The target was thymidylate kinase from Lactobacillus delbrueckii subsp. bulgaricus: MQGYFITFEGPDGAGKTTVINEVVKAIQGQCKREILVTREPGGSKIAEKIRDIILDPANTEMNAKTEALLYAASRSQHVSEIINPALKRGDLVMSDRFVDSSLAYQGQGRGLGIDEVAQINAFATGHLEPDLTIFLDLDPAQGLARIAKVRSGSEDRLEQEKLAFHEEVYRGYQKVNQAHPDRVKVVDASQDLPQVVAASVKLVKSTFPELF

The starting design was a minibinder of 64 residues: AKVYFTDPYGNIAEAVELRVSPDDLIYDEDNDYYYYVDEDGDYYYLNGDDPSISDDYFLYKLKR

Co-folded model of the target and the binder:
Amino acid sequence: MQGYFITFEGPDGAGKTTVINEVVKAIQGQCKREILVTREPGGSKIAEKIRDIILDPANTEMNAKTEALLYAASRSQHVSEIINPALKRGDLVMSDRFVDSSLAYQGQGRGLGIDEVAQINAFATGHLEPDLTIFLDLDPAQGLARIAKVRSGSEDRLEQEKLAFHEEVYRGYQKVNQAHPDRVKVVDASQDLPQVVAASVKLVKSTFPELF
Amino acid sequence: AKVYFTDPYGNIAEAVELRVSPDDLIYDEDNDYYYYVDEDGDYYYLNGDDPSISDDYFLYKLKR
Repeated sequence: MQGYFITFEGPDGAGKTTVINEVVKAIQGQCKREILVTREPGGSKIAEKIRDIILDPANTEMNAKTEALLYAASRSQHVSEIINPALKRGDLVMSDRFVDSSLAYQGQGRGLGIDEVAQINAFATGHLEPDLTIFLDLDPAQGLARIAKVRSGSEDRLEQEKLAFHEEVYRGYQKVNQAHPDRVKVVDASQDLPQVVAASVKLVKSTFPELF
Repeated sequence: AKVYFTDPYGNIAEAVELRVSPDDLIYDEDNDYYYYVDEDGDYYYLNGDDPSISDDYFLYKLKR
């Protein structure tokens, strides 16, 4: 019995974590499969150690190619140790970020090229693709503003240098989404949380009616 | 259906939900995650780094 693979993508501040959790809460009583929620980078012991290298602010000398390769390495371990075994068990797997994040952030945002990063990640994942990608669509400036409100009060409301990068990442997502209309479904994340969750639940149930 | 999630330490845990106000949610900027500490000193984690602005949050206590 093969499992099903859902990924959540979107700009920082779109609310992916909260939306995933509320979707799980809404569906778990009806879902016929066990549900695994995971995240990238990270998700397994080795993948979390690689995440620590990527996120360490002391690693200021990390070049874009190294960054992309480390994300792919973390993803390769995460797929092998966590995602693939769960799919083979028949689980419904929900990942907070996957390959599309690397295409948008490293491919577009860092200027490495979407196709180049896609080839690296096709190797890293053994060509694993999600059955459904829910893209939480939000303007990058609004996303950064939401992050500032959630975090402690020592923050700047908006960092201008971060905005330019996140706008480039958003353009990367637009290219990726347009290339994969069959698996990528857009949800307007500027709506209130109940509406975003309801739209996401509807996509999950309509894509996998046999699970409910 | 049972729900479980991966944690910041690379373990798999069964989910335990808890309602928390935004004022009690703590951001660990060194490790890029959010958590809550209850009155007994127990830690509860978000399973990601991207919460919405909310009057409550859905958290998971890691069962070790």

The site combined a target strand running from Ile35 to Arg39, a glycine-rich loop around Gly13 and Gly15, and the helix beginning at Lys16. The binder paired its first strand with the target strand and placed its Asp50 where loop met helix. All structures and binding effects here were computed from modelled interfaces, and none was measured. Throughout, mutated residues belong to the binder and their contact partners to the target.

The first candidate had serine in place of Asp49 and leucine in place of Pro51. Asp49 had hydrogen-bonded through its backbone to target Thr17 and lain near target Asp96, while Pro51 only grazed the site. The pair was predicted to bind better and became the current lead. Ser49 kept the backbone bond and added a hydrogen bond to target Arg151, and Leu51 rested against Thr17. Relief of repulsion between the aspartates, the new contacts, or both may have helped.

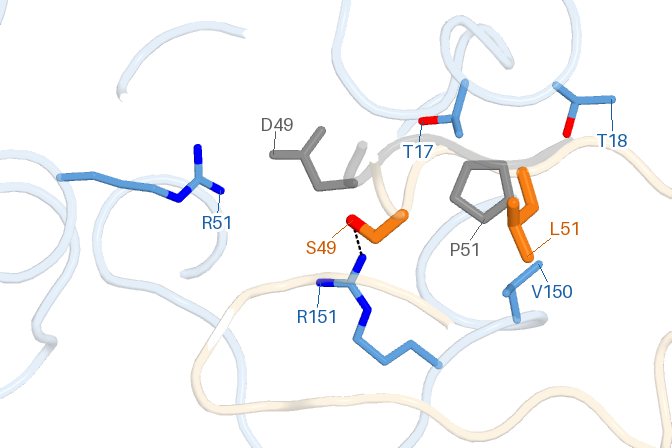
Serine in place of Asp49 and leucine in place of Pro51, with old side chains gray, new ones orange, and target residues including Thr17 and Arg151 blue. Each close-up shows one of several predicted models, with close polar atoms joined by dashes; the discussion ignores those that don't recur across predictions.

Next came arginine in place of Asp32 and leucine in place of Asp56. Asp32, on the fourth strand, had formed salt bridges with target Arg51 and Arg151; loop residue Asp56 had no regular partner. This candidate was predicted to bind worse than the current lead. Arg32 lay against target Pro57 and Asp156, and Leu56 remained free. Reversing a charge that had complemented the target's arginines was the likely cost.

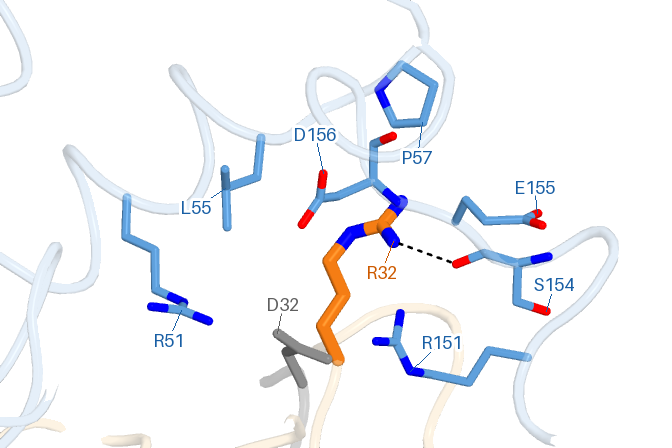
Arginine in place of Asp32, with target Arg51, Pro57, Arg151 and Asp156.

The third candidate carried valine in place of Thr6, whose side chain had hydrogen-bonded to target Thr38, and glutamine in place of the unengaged Asp56. Predicted binding was worse. Val6 preserved strand pairing and touched target Leu36, while Gln56 found no partner. Valine resembles threonine in shape but has no hydroxyl, so the missing bond to Thr38 may explain the decline.

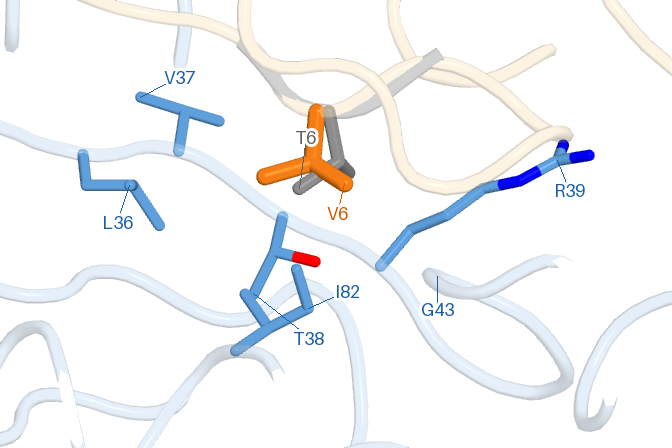
Valine in place of Thr6, with target Leu36, Val37 and Thr38.

Lysine in place of Asn31 was then combined with leucine in place of Phe58. The loop backbone at Asn31 had bonded to target Arg39, while Phe58, on the sixth strand, met target Asn21 and Lys25. Predicted to bind better, this candidate became the current lead. Lys31 formed salt bridges with target Glu48 and Asp52, and Leu58 fitted against both helix residues. A positive charge beside an acidic patch offered a plausible explanation, although the leucine may also have contributed.

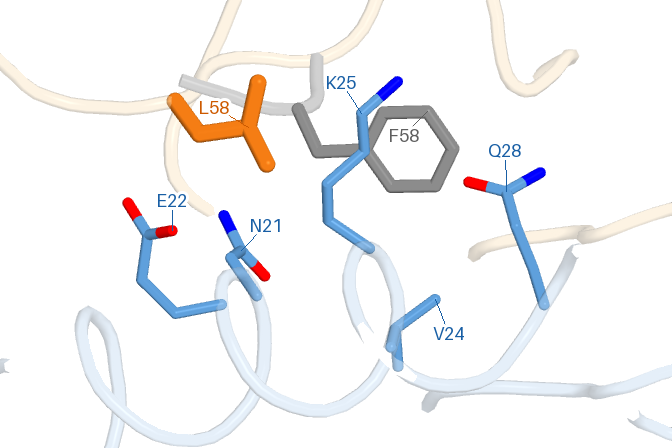
Leucine in place of Phe58, with target Asn21 and Lys25.

The fifth candidate put glutamine in place of Tyr27 and valine in place of Gly48. Tyr27, on the third strand, had brushed target Arg151, and loop residue Gly48 had skimmed Thr17 and Arg39. The result was predicted to bind far worse. Gln27 made no lasting contact, Val48 pressed against target Thr17 and Thr18, and binder Arg19 lost its salt bridge to target Glu22. The loop may have needed glycine's small size or backbone freedom.

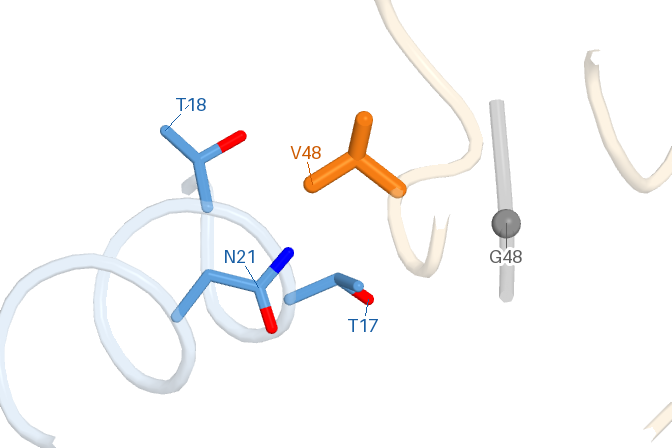
Valine in place of Gly48 near target Thr17 and Thr18, with the old binder overlaid on the new pose.

Another candidate had valine in place of Tyr27, arginine in place of Asp32 and phenylalanine in place of Leu58. Tyr27 had lightly touched target Arg151, Asp32 had paired with Arg51, and Leu58 had met Asn21 and Lys25. The prediction was for far worse binding. Val27 was unengaged, Arg32 turned to target Ser154 and Asp156, and Phe58 lay on the helix without the former backbone bond to Asn21. Losing the Arg51 salt bridge was again a likely contributor.

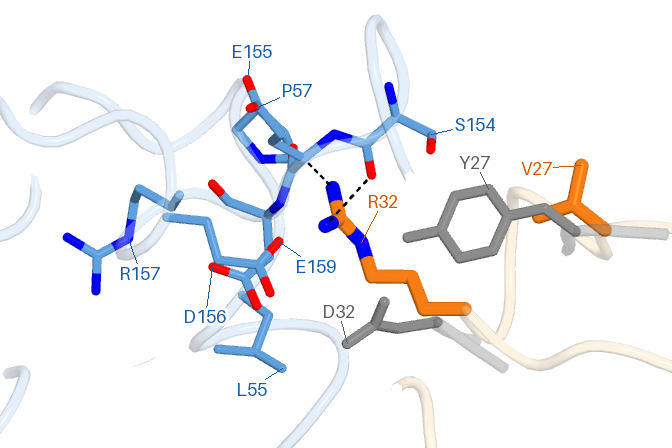
Arginine in place of Asp32 and valine in place of Tyr27, with target Ser154 and Asp156.

Arginine in place of Lys2 was tried with asparagine in place of Gly48. Lys2 had leaned on target Glu34 and paired its backbone with Ile35, whereas Gly48 made only glancing contact. This combination was predicted to bind far worse. Arg2 retained both interactions and Asn48 touched target Thr17, but binder Asp50 no longer packed against target Lys16. As with valine, a side chain at position 48 may have disturbed the loop.

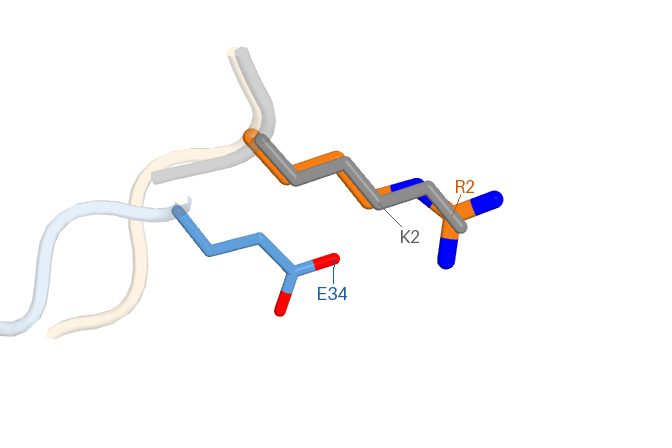
Arginine in place of Lys2, with target Glu34.

The eighth candidate altered the first strand, with isoleucine in place of Phe5 and phenylalanine in place of Asp7. Phe5 had rested on target Val37, and Asp7 had just reached Glu48. It was predicted to bind far worse than the current lead. Neither new side chain made much contact, and binder Lys31 lost its bridge to target Glu48. Poorer packing beside the paired strands was one possible cause.

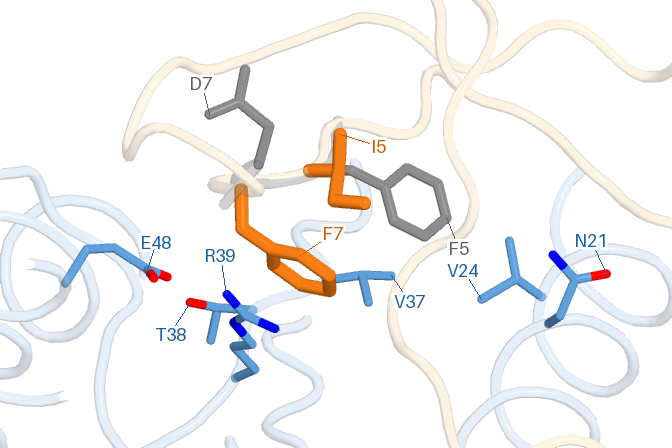
Isoleucine in place of Phe5 and phenylalanine in place of Asp7, with target Val37 and Glu48.

Then came valine in place of Lys2, tyrosine in place of Asp50 and phenylalanine in place of Ser54. Lys2 had touched target Glu34, and Ser54 had grazed Leu193. Asp50 had hydrogen-bonded to the target backbone from Gly13 to Lys16 and formed a salt bridge with Lys16. Far worse binding was predicted. Val2 kept only its backbone pairing, Tyr50 scarcely reached target Thr18, and Phe54 had no steady partner. Such glycine-rich loops commonly cradle phosphate, and a bulky, neutral ring was probably a poor substitute for a compact anion.

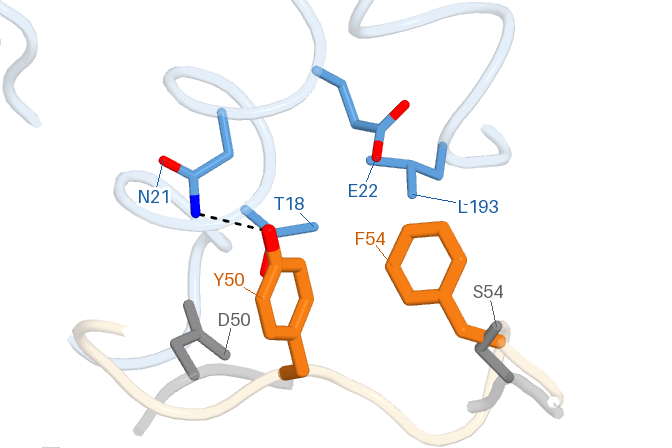
Tyrosine in place of Asp50 and phenylalanine in place of Ser54, with target Thr18 and Leu193 and the old binder overlaid on the new pose.

The tenth candidate had alanine in place of Asn47 and leucine in place of Ser52, within one loop. Asn47 had hydrogen-bonded to target Arg39, and Ser52 had sat against Thr18 and Leu193. Together the mutations were predicted to make binding far worse. Ala47 lost the Arg39 bond, although Leu52 added contacts with target Gly15 and Arg146. The missing bond, or crowding at position 52, may have outweighed the added packing.

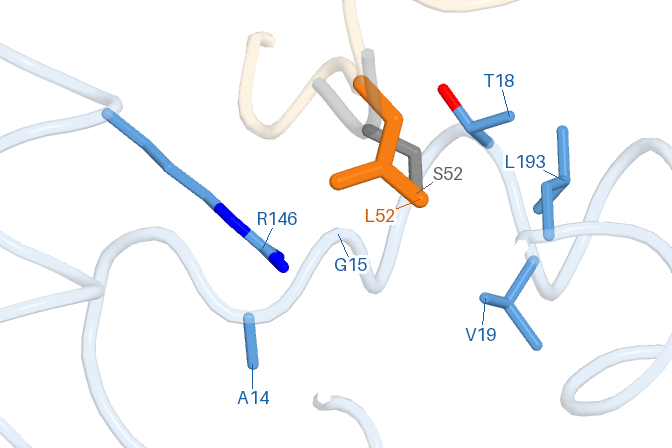
Leucine in place of Ser52, with target Gly15, Thr18, Arg146 and Leu193.

The next combined isoleucine in place of Val3, aspartate in place of Tyr9 and leucine in place of Glu17. Val3 had touched target Val24, Gln28 and Ile35, and Tyr9 had skirted Lys45 and Glu48. Glu17, on the second strand, had formed a salt bridge with target Lys25. This candidate was predicted to bind better and took over as the current lead. Ile3 and Leu17 both lay against target Val24, with Leu17 also touching Lys25, while Asp9 stayed peripheral. Binder Tyr4 and Ile12 gained contact with target Leu36. Improved nonpolar packing plausibly repaid the lost salt bridge, though no mutation was tested alone.

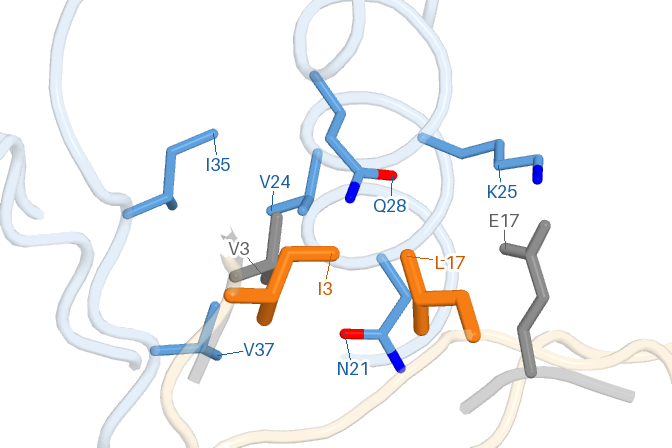
Isoleucine in place of Val3 and leucine in place of Glu17, with target Val24, Lys25 and Gln28.

Lysine in place of Arg19 followed, together with phenylalanine in place of Tyr33. Arg19, on the second strand, had paired with target Glu22, and Tyr33 had brushed Arg39. Though chemically conservative, the candidate was predicted to bind far worse. Neither replacement held a target contact, and new polar contacts elsewhere did not compensate. Lysine may have lacked the reach or geometry to engage Glu22.

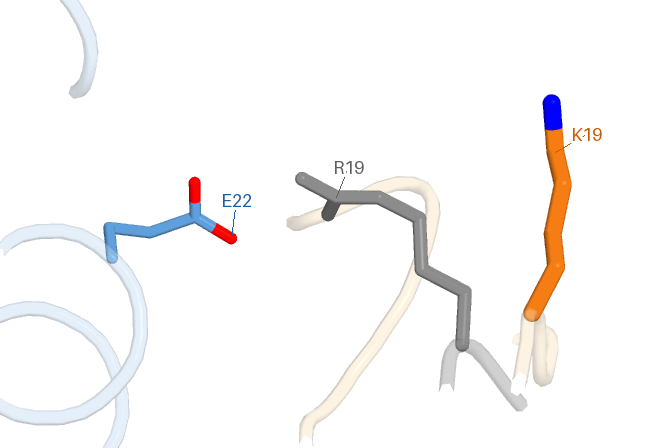
Lysine in place of Arg19, with target Glu22.

The thirteenth candidate carried leucine in place of Arg19, asparagine in place of Asp30 and phenylalanine in place of Ser52. Arg19 had bridged to target Glu22, loop residue Asp30 had been free, and Ser52 had met Thr18 and Leu193. Its predicted binding was far worse. Leu19 lost the bridge, Asn30 only grazed target Asp52, and Phe52 exchanged serine's partners for target Arg146. Both the lost charge and the added bulk were plausible causes.

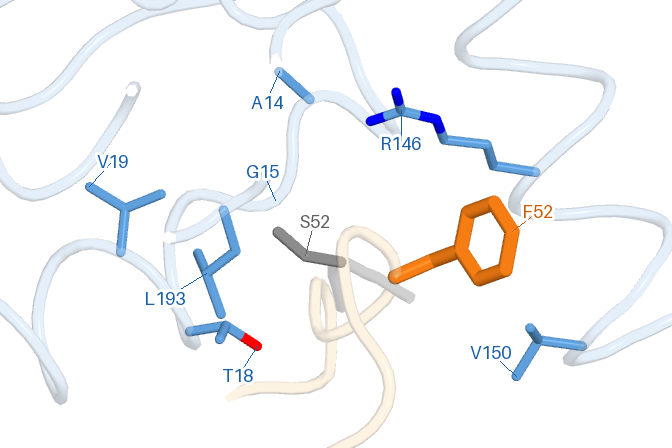
Phenylalanine in place of Ser52, with target Thr18, Arg146 and Leu193.

Asparagine in place of Lys2, aspartate in place of Leu17 and serine in place of Leu46 came next. Lys2 had rested on target Glu34, Leu17 on Val24 and Lys25, and Leu46, from the fifth strand, on Thr17. This set was predicted to bind far worse. Asn2 hydrogen-bonded to Glu34 and Asp17 formed a salt bridge with Lys25, but Ser46 fell out of contact. The new polar interactions apparently could not replace the leucines' packing.

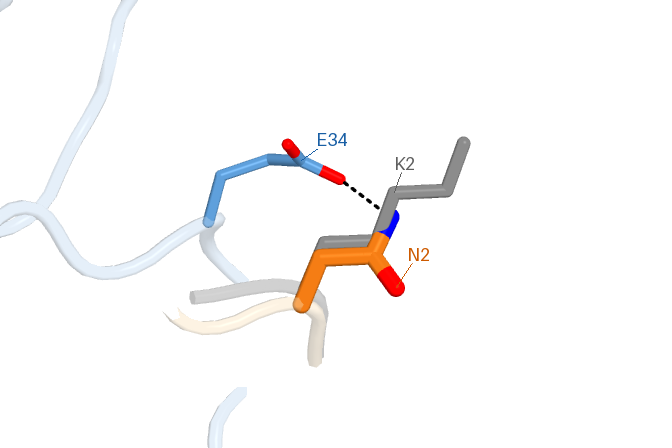
Asparagine in place of Lys2, with target Glu34.

The fifteenth candidate put serine in place of Asn47, by now only loosely touching the target, and isoleucine in place of Asp50, which had occupied the target's glycine-rich loop. It was predicted to bind far worse. Neither new residue maintained contact, and the binder shifted position. As with tyrosine, removing the carboxylate probably released an anchor.

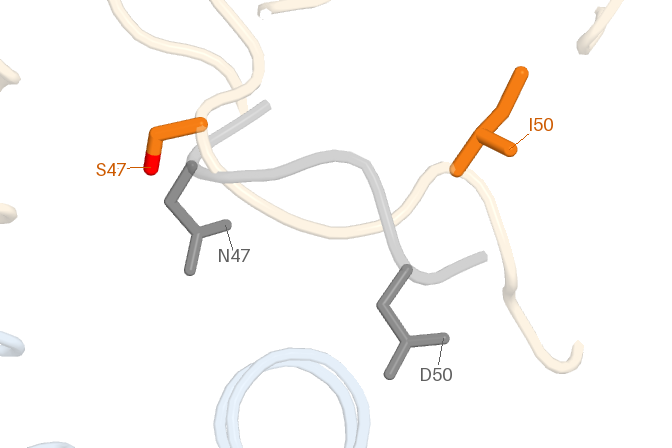
Isoleucine in place of Asp50 and serine in place of Asn47, with the old binder overlaid on the new pose.

Another introduced tyrosine in place of Ile12, tryptophan in place of Asp30 and tyrosine in place of Leu46. Ile12 had touched target Leu36 and Leu46 had touched Thr17, while Asp30 had no partner. Binding was predicted to be far worse. Tyr12 kept its contact and hydrogen-bonded to target Arg89, Trp30 stayed free, and Tyr46 merely brushed Asn21. Binder Asp50 lost its bonds to target Ala14 and Gly15, suggesting that added bulk had partly unseated it.

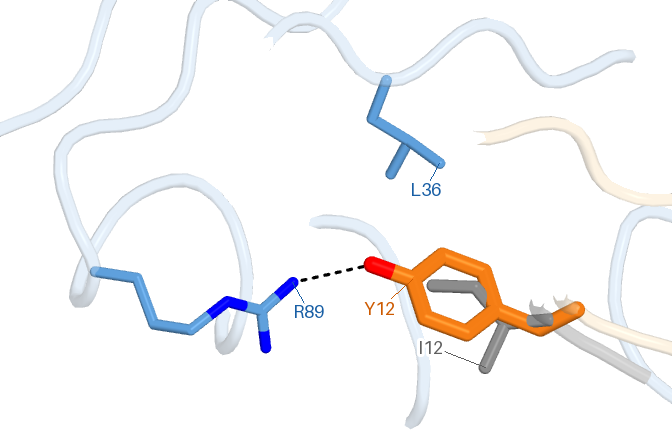
Tyrosine in place of Ile12, with target Leu36 and Arg89.

Lysine in place of Leu17 was paired with glutamine in place of Arg19. Between them, the old residues had engaged Glu22, Val24 and Lys25 on the target helix. The pair was predicted to bind far worse. Lys17 touched only Lys25, Gln19 had no stable partner, and the binder moved. Losing both nonpolar packing and a salt bridge probably loosened its modelled hold on the helix.

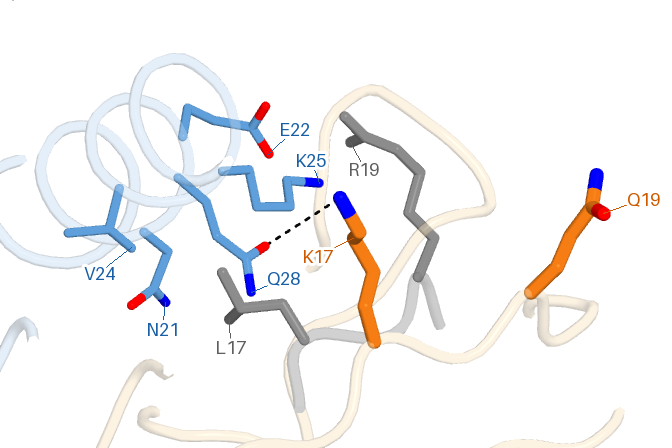
Lysine in place of Leu17 and glutamine in place of Arg19, with target Glu22, Val24 and Lys25.

The eighteenth candidate had proline in place of Asp30, asparagine in place of Leu46 and asparagine in place of Ser52. Asp30 had been free, Leu46 had met target Thr17, and Ser52 had met Thr18 and Leu193. It was predicted to bind about as well as the current lead, which was retained. Pro30 stayed unengaged and both asparagines preserved their predecessors' contacts, which probably explained the tolerance.

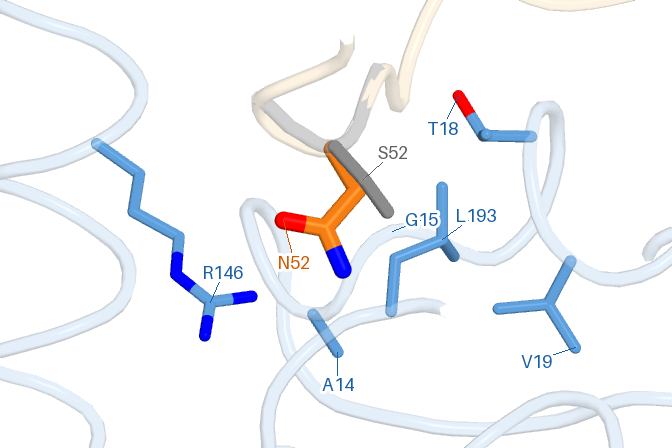
Asparagine in place of Ser52, with target Thr18 and Leu193.

The best design was the eleventh candidate, which inherited the mutations of the first and fourth. Its interface was modelled with confidence, and it was predicted to bind far better than the starting design: AKIYFTDPDGNIAEAVLLRVSPDDLIYDEDKDYYYYVDEDGDYYYLNGSDLSISDDYLLYKLKR

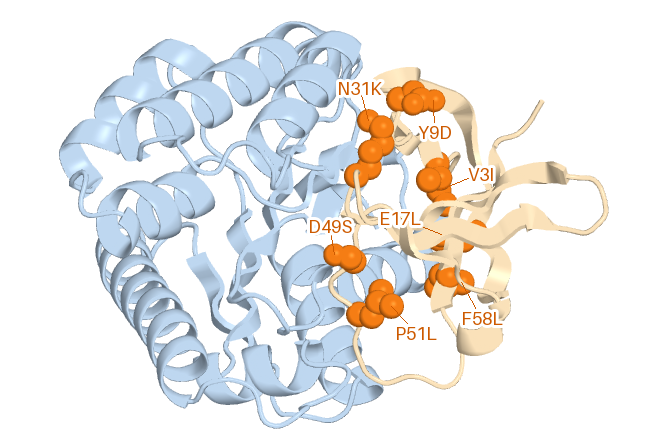
The final complex, with the target pale blue, the binder pale orange and side chains that differ from the start as orange spheres.

Because mutations always came in groups, the preferences at single positions remained inferences. The predictions favored a binder that paired residues 2 to 6 with the target strand, kept the hydroxyl of Thr6 for target Thr38, and seated Asp50 against the target's glycine-rich loop and Lys16. Around that aspartate, they favored glycine at binder position 48, neutral serine at 49, leucine at 51, a small polar residue at 52, and a medium-sized side chain at 46 able to reach target Thr17.

Along the target helix, the preferred binder offered aliphatic side chains at positions 3, 17 and 58, with Arg19 facing target Glu22. Elsewhere it set Lys31 near target Asp52 and retained Phe5 and Asp32. The predictions argued against arginine at 32, aromatic bulk at 46 or 52, charged residues at 17, and giving up Asp50 or Arg19, even when new contacts appeared elsewhere.